The target is a GIY-YIG domain-containing protein from Alphaproteobacteria.

Target sequence: MADKPTSAGHVSPPRGLKPHHPTPNYVYLIATCDAGQTRSYVGWTTDLEKRLAAHNAGTGAKSTRGRQWRLIHSEVFKTRGEAMAREYALKKDRSARRALMHAAGLDGGSV

Starting nanobody (VHH), numbered sequentially along the chain: QVQLVESGGGLVQAGDSLRLSCAASGRTFNLLSAGWFRQALGKEREFVAVIRFIGGRTYYTDSVKGRFTISRDNAKNTVYLQMNSLKPEDTAVYYCARALAIAPTGPGEEEFYNYWGQGTQVTVSS

In silico complex, binder last:
């Protein structure tokens, strides 16, 4: 029984709502969007918007300070382990990062 | 942020067609996918259709394949759901959603969608 009263007063939660329903785990690629040399950064987080804001506020990571960043690509995983494995792989794969940046319109300029 | 506005719902007869629209405004350039989900009275919300913006890959729940088509108009920041050959069991509140991230396979879990519309009612009478 998904909904007990006349259905007017209660809405069943989505099927995936269980005590251990995981927080999303994001692996993301950001790139500089200021006039300087294009740089990229790969990271993971459970809160993508908060993490991007931290990078742009200079409180994200040492290597991202002093620049303006935009989100190029993001992938979402159910588990921290999957996300950490993907983060590691993407950090090591320069050609994959270039392909993602190119797909986002960063084709040799600082854009 | 991103605001999603749905339109096109209503009351129709079985066999009719409807086209739902979902216009997005705000910071939309980072969005990687869009979807339609539906919730019938007394049931869990279910995925209906999803489109990935890069590559155009689409996904449909089995009960709508061949009848529903998801599409997008980039210039208008709008995603559509064309619903043909409507059946009474298609009666539900339809929600559009947008995501900043893609799942490794398939349409992804609904909780991975970051922005949601308010819902529009579709009622199909026999």
């Amino acid at each position: 029984m998904a909904d007990k009263p006349t259905s007017a007063g209660h809405v069943s939660p989505p099927r995936g709502l269980k005590p251990h329903h995981p927080t999303p785990n994001y692996v993301y690629l950001i790139a500089t969007c200021d006039a300087g040399q294009t740089r990229s950064y790969v990271g993971w987080t459970t809160d993508l918007e908060k993490r991007l804001a931290a990078h742009n506020a200079g409180t994200g990571a040492k290597s991202t300070r002093g620049r303006q960043w935009r989100l190029i690509h993001s992938e979402v995983f159910k588990t921290r382990g999957e996300a950490m494995a993907r983060e590691y792989a993407l950090k090591k794969d320069r050609s994959a990062r270039r392909a993602l940046m190119h797909a986002a319109g960063l084709d040799g300029g600082s854009v | 942020q991103v605001q999603l506005v749905e339109s096109g719902g209503g009351l129709v007869q079985a066999g009719d067609s409807l086209r739902l629209s979902c216009a997005a405004s705000g910071r939309t350039f980072n969005l990687l996918s869009a979807g339609w989900f539906r919730q019938a009275l007394g049931k869990e919300r279910e995925f209906v259709a999803v489109i990935r913006f890069i590559g155009g890959r689409t996904y449909y729940t089995d009960s709508v394949k061949g009848r529903f088509t998801i599409s997008r108009d980039n210039a208008k920041n709008t995603v559509y759901l064309q619903m043909n050959s409507l059946k009474p069991e298609d009666t539900a509140v339809y929600y559009c959603a947008r995501a900043l991230a893609i799942a490794p396979t398939g349409p992804g879990e609904e909780e991975f969608y970051n922005y949601w519309g308010q819902g529009t009612q579709v009622t199909v009478s026999s």

All structures and effects described here are computational predictions of the interface, not measurements.

## Variant 1: Ala101→Leu

Ala101→Leu, in the nanobody's CDR3, makes the modelled interaction much weaker than in the starting design, which serves as the baseline. Ala101 nestles among the target's Tyr26, Ser74, Glu75 and Val76, whereas with leucine the nanobody cannot be placed reliably. The likely explanation is a space that fits a methyl group but not a larger, branched side chain.

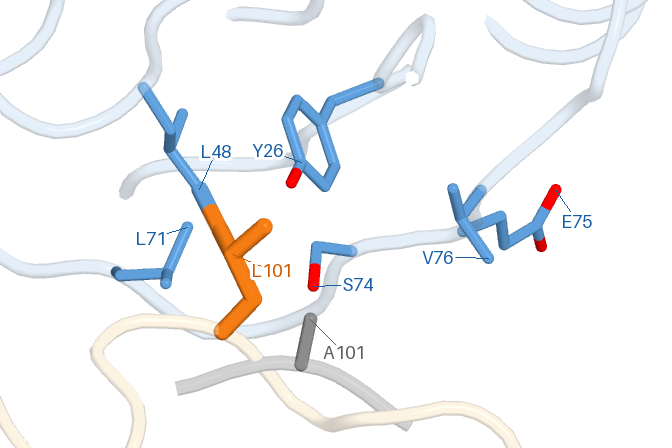
Ala101→Leu near target Tyr26, Ser74 and Val76, with the old side chain gray, the new one orange and target residues blue. Each close-up shows one of several predicted models, with close polar atoms joined by dashes; a bond that most other predictions lack is treated as absent in the text.

## Variant 2: Glu110→Val and Glu111→Gln

Combining Glu110→Val and Glu111→Gln in CDR3 leaves the predicted strength about the same, so the baseline stays. Glu110 only grazes target Pro14, and valine finds no lasting partner. Glu111 hydrogen-bonds to target His21, while glutamine just brushes target Pro22 and Lys78 as the nanobody moves. Neither the two negative charges nor the His21 bond appears essential.

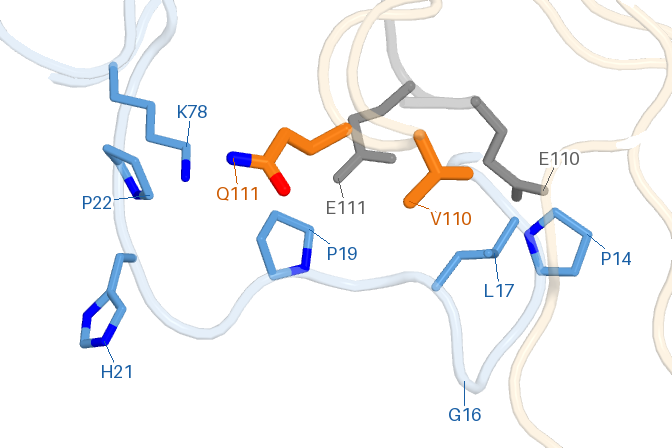
Glu110→Val and Glu111→Gln beside target Pro14, His21, Pro22 and Lys78.

## Variant 3: Ile102→Ala and Phe112→Glu

With Ile102→Ala and Phe112→Glu in CDR3, the modelled interaction gets weaker. Ile102 lies against target His73 and Glu75, and its backbone hydrogen-bonds to those of target Ser74 and Val76. Phe112 covers target Pro24, Val76 and Lys78. The variant has no dependable binding arrangement. Losing nonpolar surface is a plausible cause, though the cost cannot be assigned to either mutation alone.

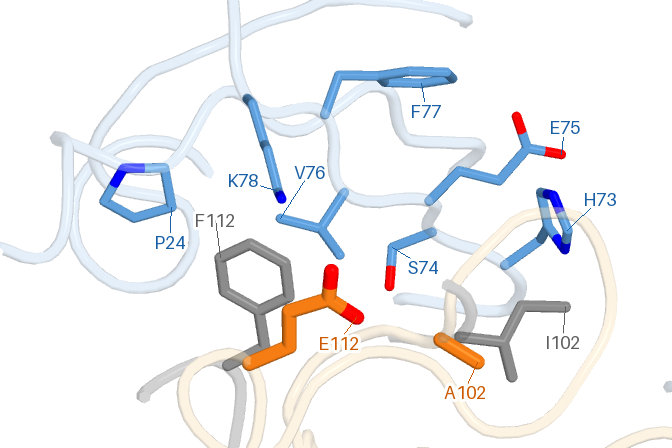
Ile102→Ala and Phe112→Glu with target Pro24 and the stretch from His73 to Lys78.

## Variant 4: Ala101→Asn

Ala101→Asn greatly weakens the predicted interaction. Alanine's fit against target Tyr26 and the Ser74 to Val76 strand again gives way to an uncertain placement. Since polar asparagine fares as poorly as nonpolar leucine, size is probably the shared problem.

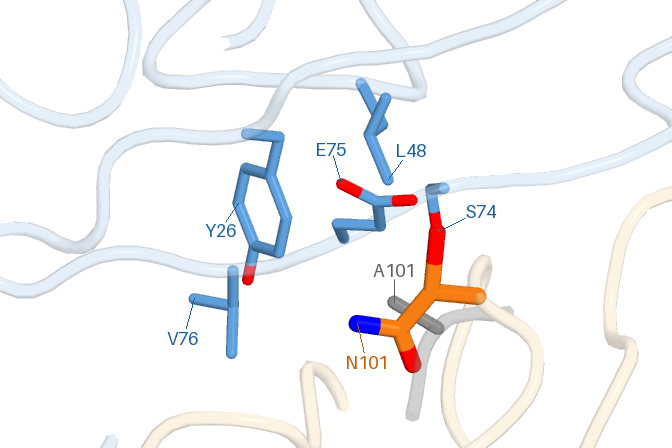
Ala101→Asn among target Tyr26, Leu48, Ser74, Glu75 and Val76.

## Variant 5: Glu110→Trp

The modelled interaction is essentially unchanged by Glu110→Trp, and the mutation is not kept. Where glutamate skims target Pro14, tryptophan rests on target Pro19. The nanobody resettles, bringing its Leu32 against target Leu71 and its Ile54 against target Ile72 and Ala103. Meanwhile, its Ile102, Glu109 and Phe112 lose packing with target His73, Lys78 and Pro24, respectively. The gains and losses may simply cancel.

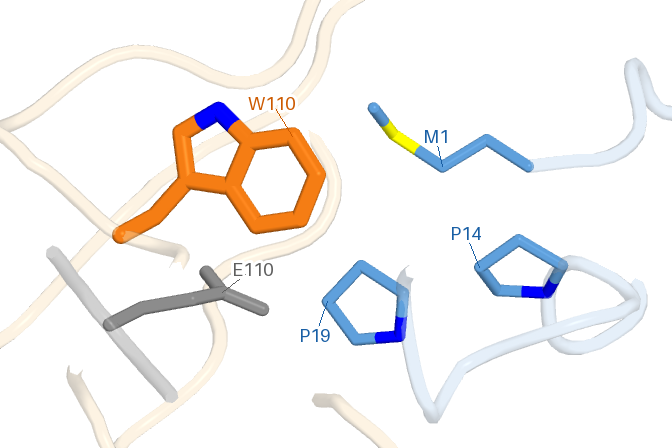
Glu110→Trp with target Met1, Pro14 and Pro19.

## Variant 6: Ala101→Leu and Ala103→Asn

Pairing Ala101→Leu with Ala103→Asn in CDR3 gives a far weaker modelled interaction. In the baseline, the nanobody's Ala103 has only a glancing contact with target Val76, while its Ala101 is closely surrounded. The variant yields no trustworthy placement. Leucine at 101 is already very costly alone, and the added asparagine does not rescue it.

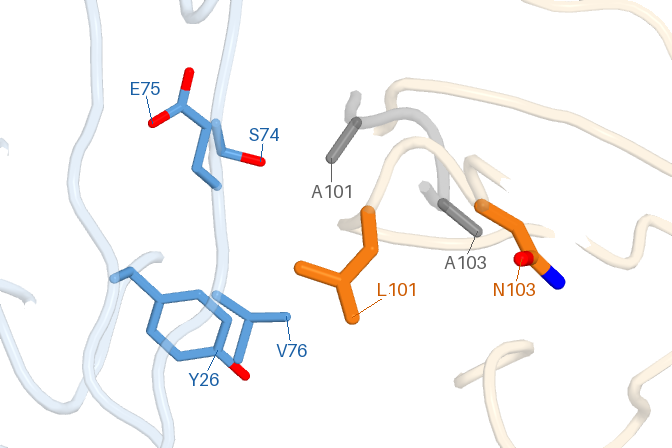
Ala101→Leu and Ala103→Asn next to target Tyr26, Ser74, Glu75 and Val76.

## Variant 7: Pro104→Phe

Pro104→Phe in CDR3 weakens the modelled interaction. Proline sits against target Phe77, but phenylalanine makes no consistent contact. The nanobody repositions, gaining packing through its Leu32 and Ile54 while losing that of Asn30 with target Leu71 and Glu109 with target Lys78. An aromatic ring might seem a natural partner for Phe77, but the loop may be unable to present it at a useful angle.

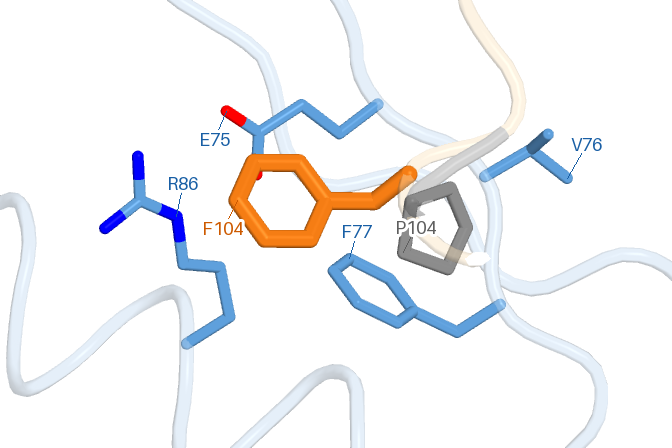
Pro104→Phe near target Glu75, Val76, Phe77 and Arg86.

## Variant 8: Leu100→Arg and Pro104→Tyr

The predicted interaction is weaker with the CDR3 mutations Leu100→Arg and Pro104→Tyr. Leu100 contacts target Leu48 and Glu49; arginine instead forms a salt bridge with Glu49 and a backbone hydrogen bond to target Ser74. Tyrosine keeps proline's contact with target Phe77 and also reaches Glu75 and Arg86.

These look like gains, but the nanobody moves and its Tyr115 loses a hydrogen bond to target Glu49. Arginine may compete for that carboxylate, or a bulky ring at 104 may strain the fit. This variant cannot separate the two.

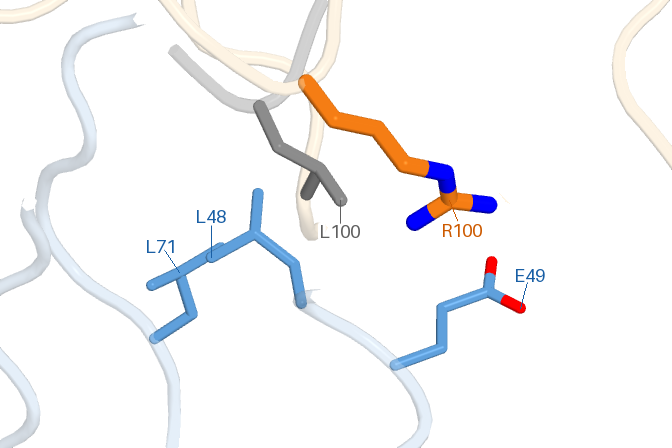
Leu100→Arg beside target Leu48, Glu49 and Leu71.

## Variant 9: Leu100→Val and Asn114→Asp

Leu100→Val plus Asn114→Asp, both in CDR3, makes little difference to the modelled strength, and neither is carried forward. Valine keeps the contact with target Leu48 and exchanges Glu49 for Tyr26. Aspartate trades asparagine's hydrogen bond to target Tyr26 for a salt bridge with target Lys18.

In the altered orientation, target Glu49 pairs with the nanobody's Arg27 instead of Tyr115. The nanobody's Leu32 and Ile54 gain packing, while Glu109 and Phe112 lose some. The new salt bridges seem only to compensate for what is given up.

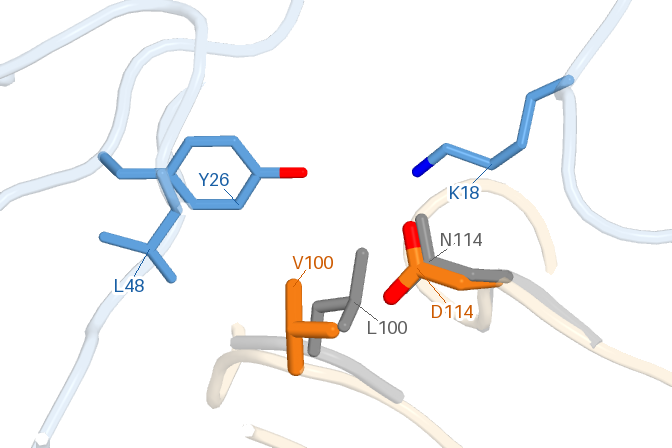
Leu100→Val and Asn114→Asp near target Lys18, Tyr26 and Leu48, with the old nanobody superimposed on the new pose.

## Variant 10: Glu109→Gly and Tyr115→Leu

Together, Glu109→Gly and Tyr115→Leu in CDR3 reduce the predicted strength. Glu109 forms a salt bridge with target Lys78, and Tyr115 hydrogen-bonds to target Glu49. Neither replacement side chain can make those bonds, and the nanobody's position becomes uncertain. Glycine may also loosen the loop, although either mutation could be responsible.

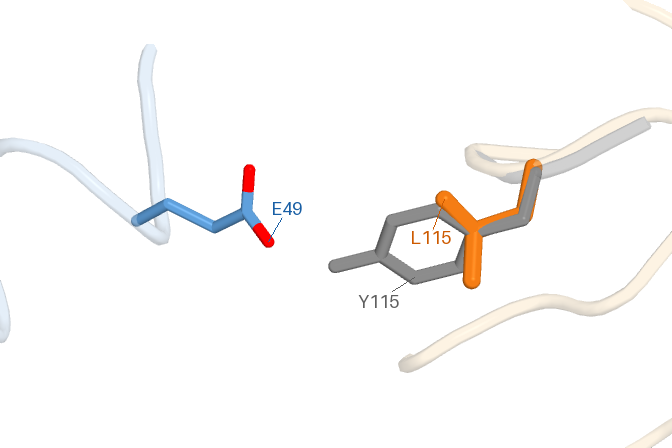
Tyr115→Leu near target Glu49, with the variant superimposed on the earlier design's pose.

## Variant 11: Phe112→His

After Phe112→His, the modelled interaction holds roughly level, so the starting design remains the baseline. Phenylalanine touches target Pro24, Val76 and Lys78, and histidine retains only Val76 as the nanobody adjusts. A smaller, more polar ring appears adequate here, perhaps because it still offers valine a flat face.

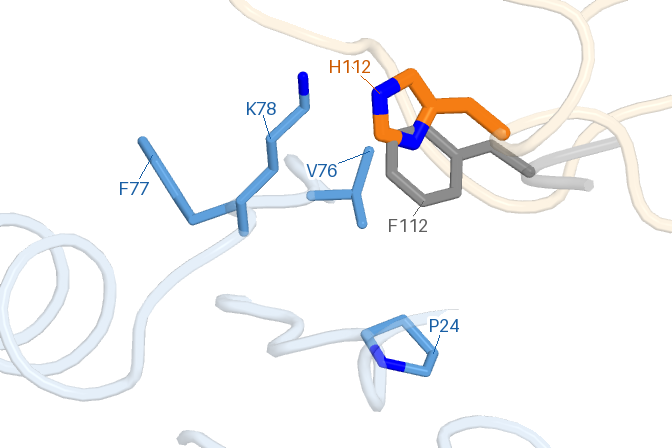
Phe112→His with target Pro24, Val76, Phe77 and Lys78.

## Variant 12: Phe29→Ser and Pro104→Gln

Phe29→Ser in CDR1 and Pro104→Gln in CDR3 make the modelled interaction stronger, and this variant becomes the baseline. Phe29 only skims target Arg70, and serine has no regular partner. Glutamine preserves proline's contact with target Phe77, adds Glu75 and makes a main-chain hydrogen bond with target Val76. Unlike proline, it has a backbone NH to donate, and its slender, neutral side chain may fit better than a large ring.

The nanobody also moves, setting its Leu32 against target Leu71 and its Ile54 against target Ile72 and Ala103. Its Ile102 loses contact with target His73, along with the backbone bonds to Ser74 and Val76. Glutamine has the more visible role, but neither mutation is tested alone.

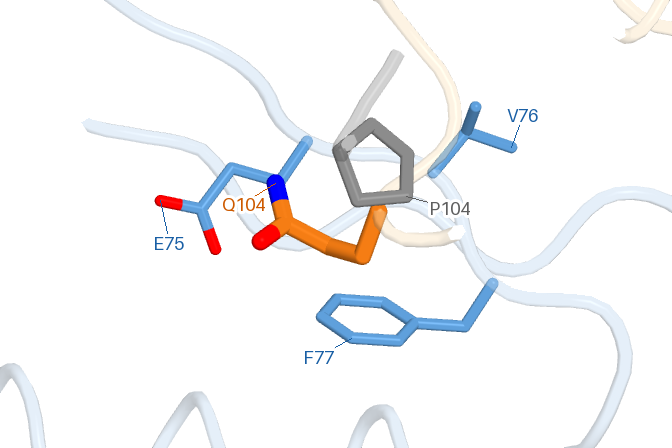
Pro104→Gln alongside target Glu75, Val76 and Phe77.

## Variant 13: Ile54→Phe and Tyr115→Leu

Against the new baseline, Ile54→Phe in CDR2 with Tyr115→Leu weakens the predicted interaction. Ile54 touches target Ile72, Ala103 and Ala104, and phenylalanine drops Ala103 from that set. Tyr115 now merely brushes target Gly9, and leucine has no persistent contact.

As the nanobody reorients, its Ile102 recovers the backbone bonds to the target strand, but its Leu100 loses contact with target Leu48 and a backbone bond to Ser74. Either mutation could contribute to the decline.

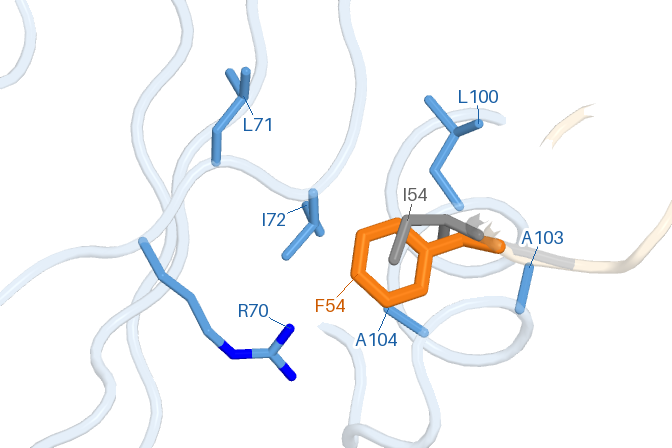
Ile54→Phe near target Ile72, Ala103 and Ala104.

## Variant 14: Leu32→Asp

The modelled interaction becomes much weaker with Leu32→Asp in CDR1. Leucine lies across target Leu71, Ile72 and His73, whereas aspartate scarcely reaches target Ser74. The displaced nanobody gains a hydrogen bond from its Arg52 to the Ser74 backbone, which does not make up the loss. A short, charged side chain probably suits this largely nonpolar patch poorly, since burying a carboxylate means stripping away its water.

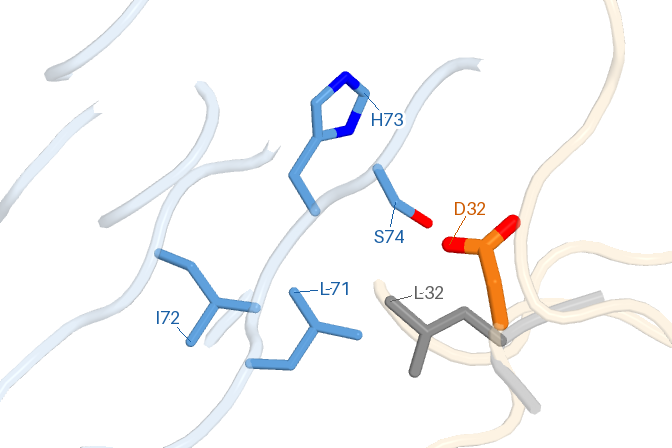
Leu32→Asp beside target Leu71, Ile72, His73 and Ser74.

## Variant 15: Gln104→Lys and Asn114→His

Gln104→Lys with Asn114→His sharply weakens the modelled interaction. Lysine forms a salt bridge with target Glu75 but gives up glutamine's Phe77 contact and Val76 backbone bond. Histidine leans on and hydrogen-bonds to target Tyr26, which Asn114 hardly reaches in this baseline.

The nanobody moves, restoring the Ile102 backbone bonds but pulling its Ile54 off target Ile72 and Ala104, and its Leu100 off target Tyr26. Lost packing may outweigh the polar gains, though the contacts do not fully explain so large a drop.

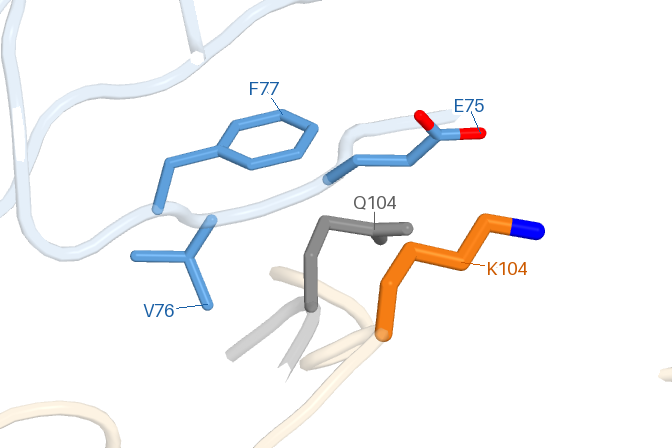
Gln104→Lys with target Glu75, Val76 and Phe77.

## Variant 16: Tyr115→Phe

Tyr115→Phe removes just a hydroxyl group, and the predicted interaction gets weaker. Tyrosine's faint contact with target Gly9 disappears. Elsewhere in the nanobody, Ile102 regains its backbone bonds, Gln104 swaps its backbone bond with target Val76 for a hydrogen bond to Glu75, and Leu100 leaves target Tyr26. The hydroxyl seems to matter, but its baseline contacts do not show why.

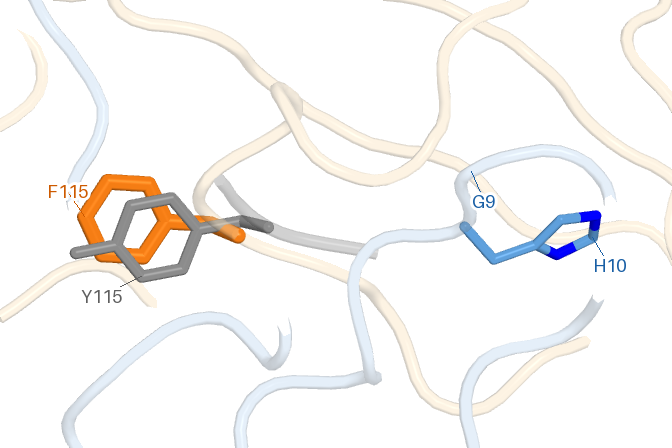
Tyr115→Phe near target Gly9 and His10.

## Variant 17: Leu32→Phe

Leu32→Phe strengthens the modelled interaction and joins the baseline. Phenylalanine covers the same target residues as leucine: Leu71, Ile72 and His73. The nanobody settles differently, with its Ile102 gaining contacts with target His73 and Glu75 and a backbone bond to Ser74, while its Ile54 leaves target Ile72, Ala103 and Ala104. The broader ring plausibly covers this patch better, a preference for nonpolar surface that also fits the aspartate result.

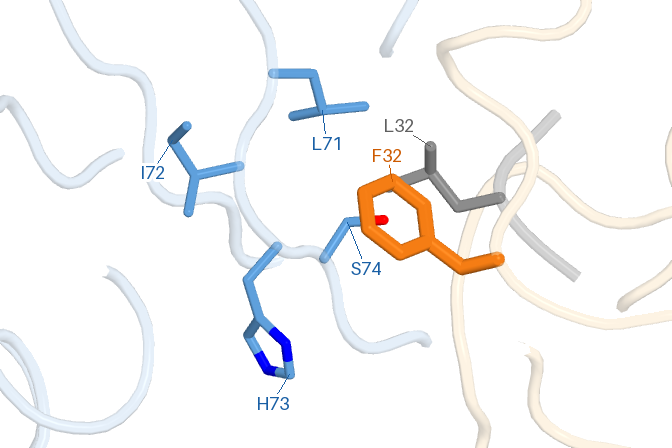
Leu32→Phe against target Leu71, Ile72, His73 and Ser74.

## The resulting design

Variant 17 is the best design overall, carrying Phe29→Ser, Leu32→Phe and Pro104→Gln. Its modelled interaction is far stronger than the starting design's, and its interface is predicted with confidence.

Final sequence: QVQLVESGGGLVQAGDSLRLSCAASGRTSNLFSAGWFRQALGKEREFVAVIRFIGGRTYYTDSVKGRFTISRDNAKNTVYLQMNSLKPEDTAVYYCARALAIAQTGPGEEEFYNYWGQGTQVTVSS

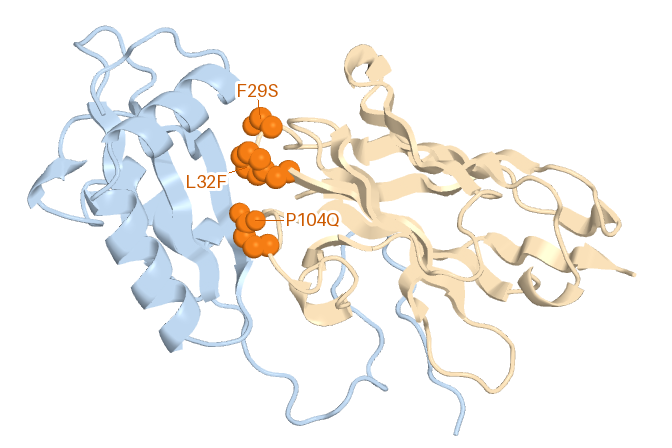
The whole final complex, with the target pale blue, the nanobody pale orange and side chains that differ from the start as orange spheres.

## What this target wants from a binder

The predictions favor a binder that follows the target strand from Leu71 to Phe77. On the nanobody, that means a large nonpolar side chain at 32, with phenylalanine the best tried, and a small alanine at 101. Next to it, Ile102 packs along the strand and pairs with its backbone, although those backbone bonds also occur in variants predicted to be weaker. At 104, neutral, flexible glutamine is favored, with the caveat that it is only seen together with Ser29.

Around this core, the final model has nanobody Glu109 paired with target Lys78, Asn114 with target Tyr26 and Tyr115 with target Glu49. The case for keeping Tyr115 is the clearest, because a single mutation isolates it. Nanobody positions 110 and 111 appear tolerant, and 112 accepts either phenylalanine or histidine.

The predictions argue against larger side chains at nanobody position 101, a negative charge at 32, bulky aromatics at 104, and removing nonpolar surface from 102 and 112 together. They also give little reason to chase extra salt bridges, since no variant that adds one improves on its baseline.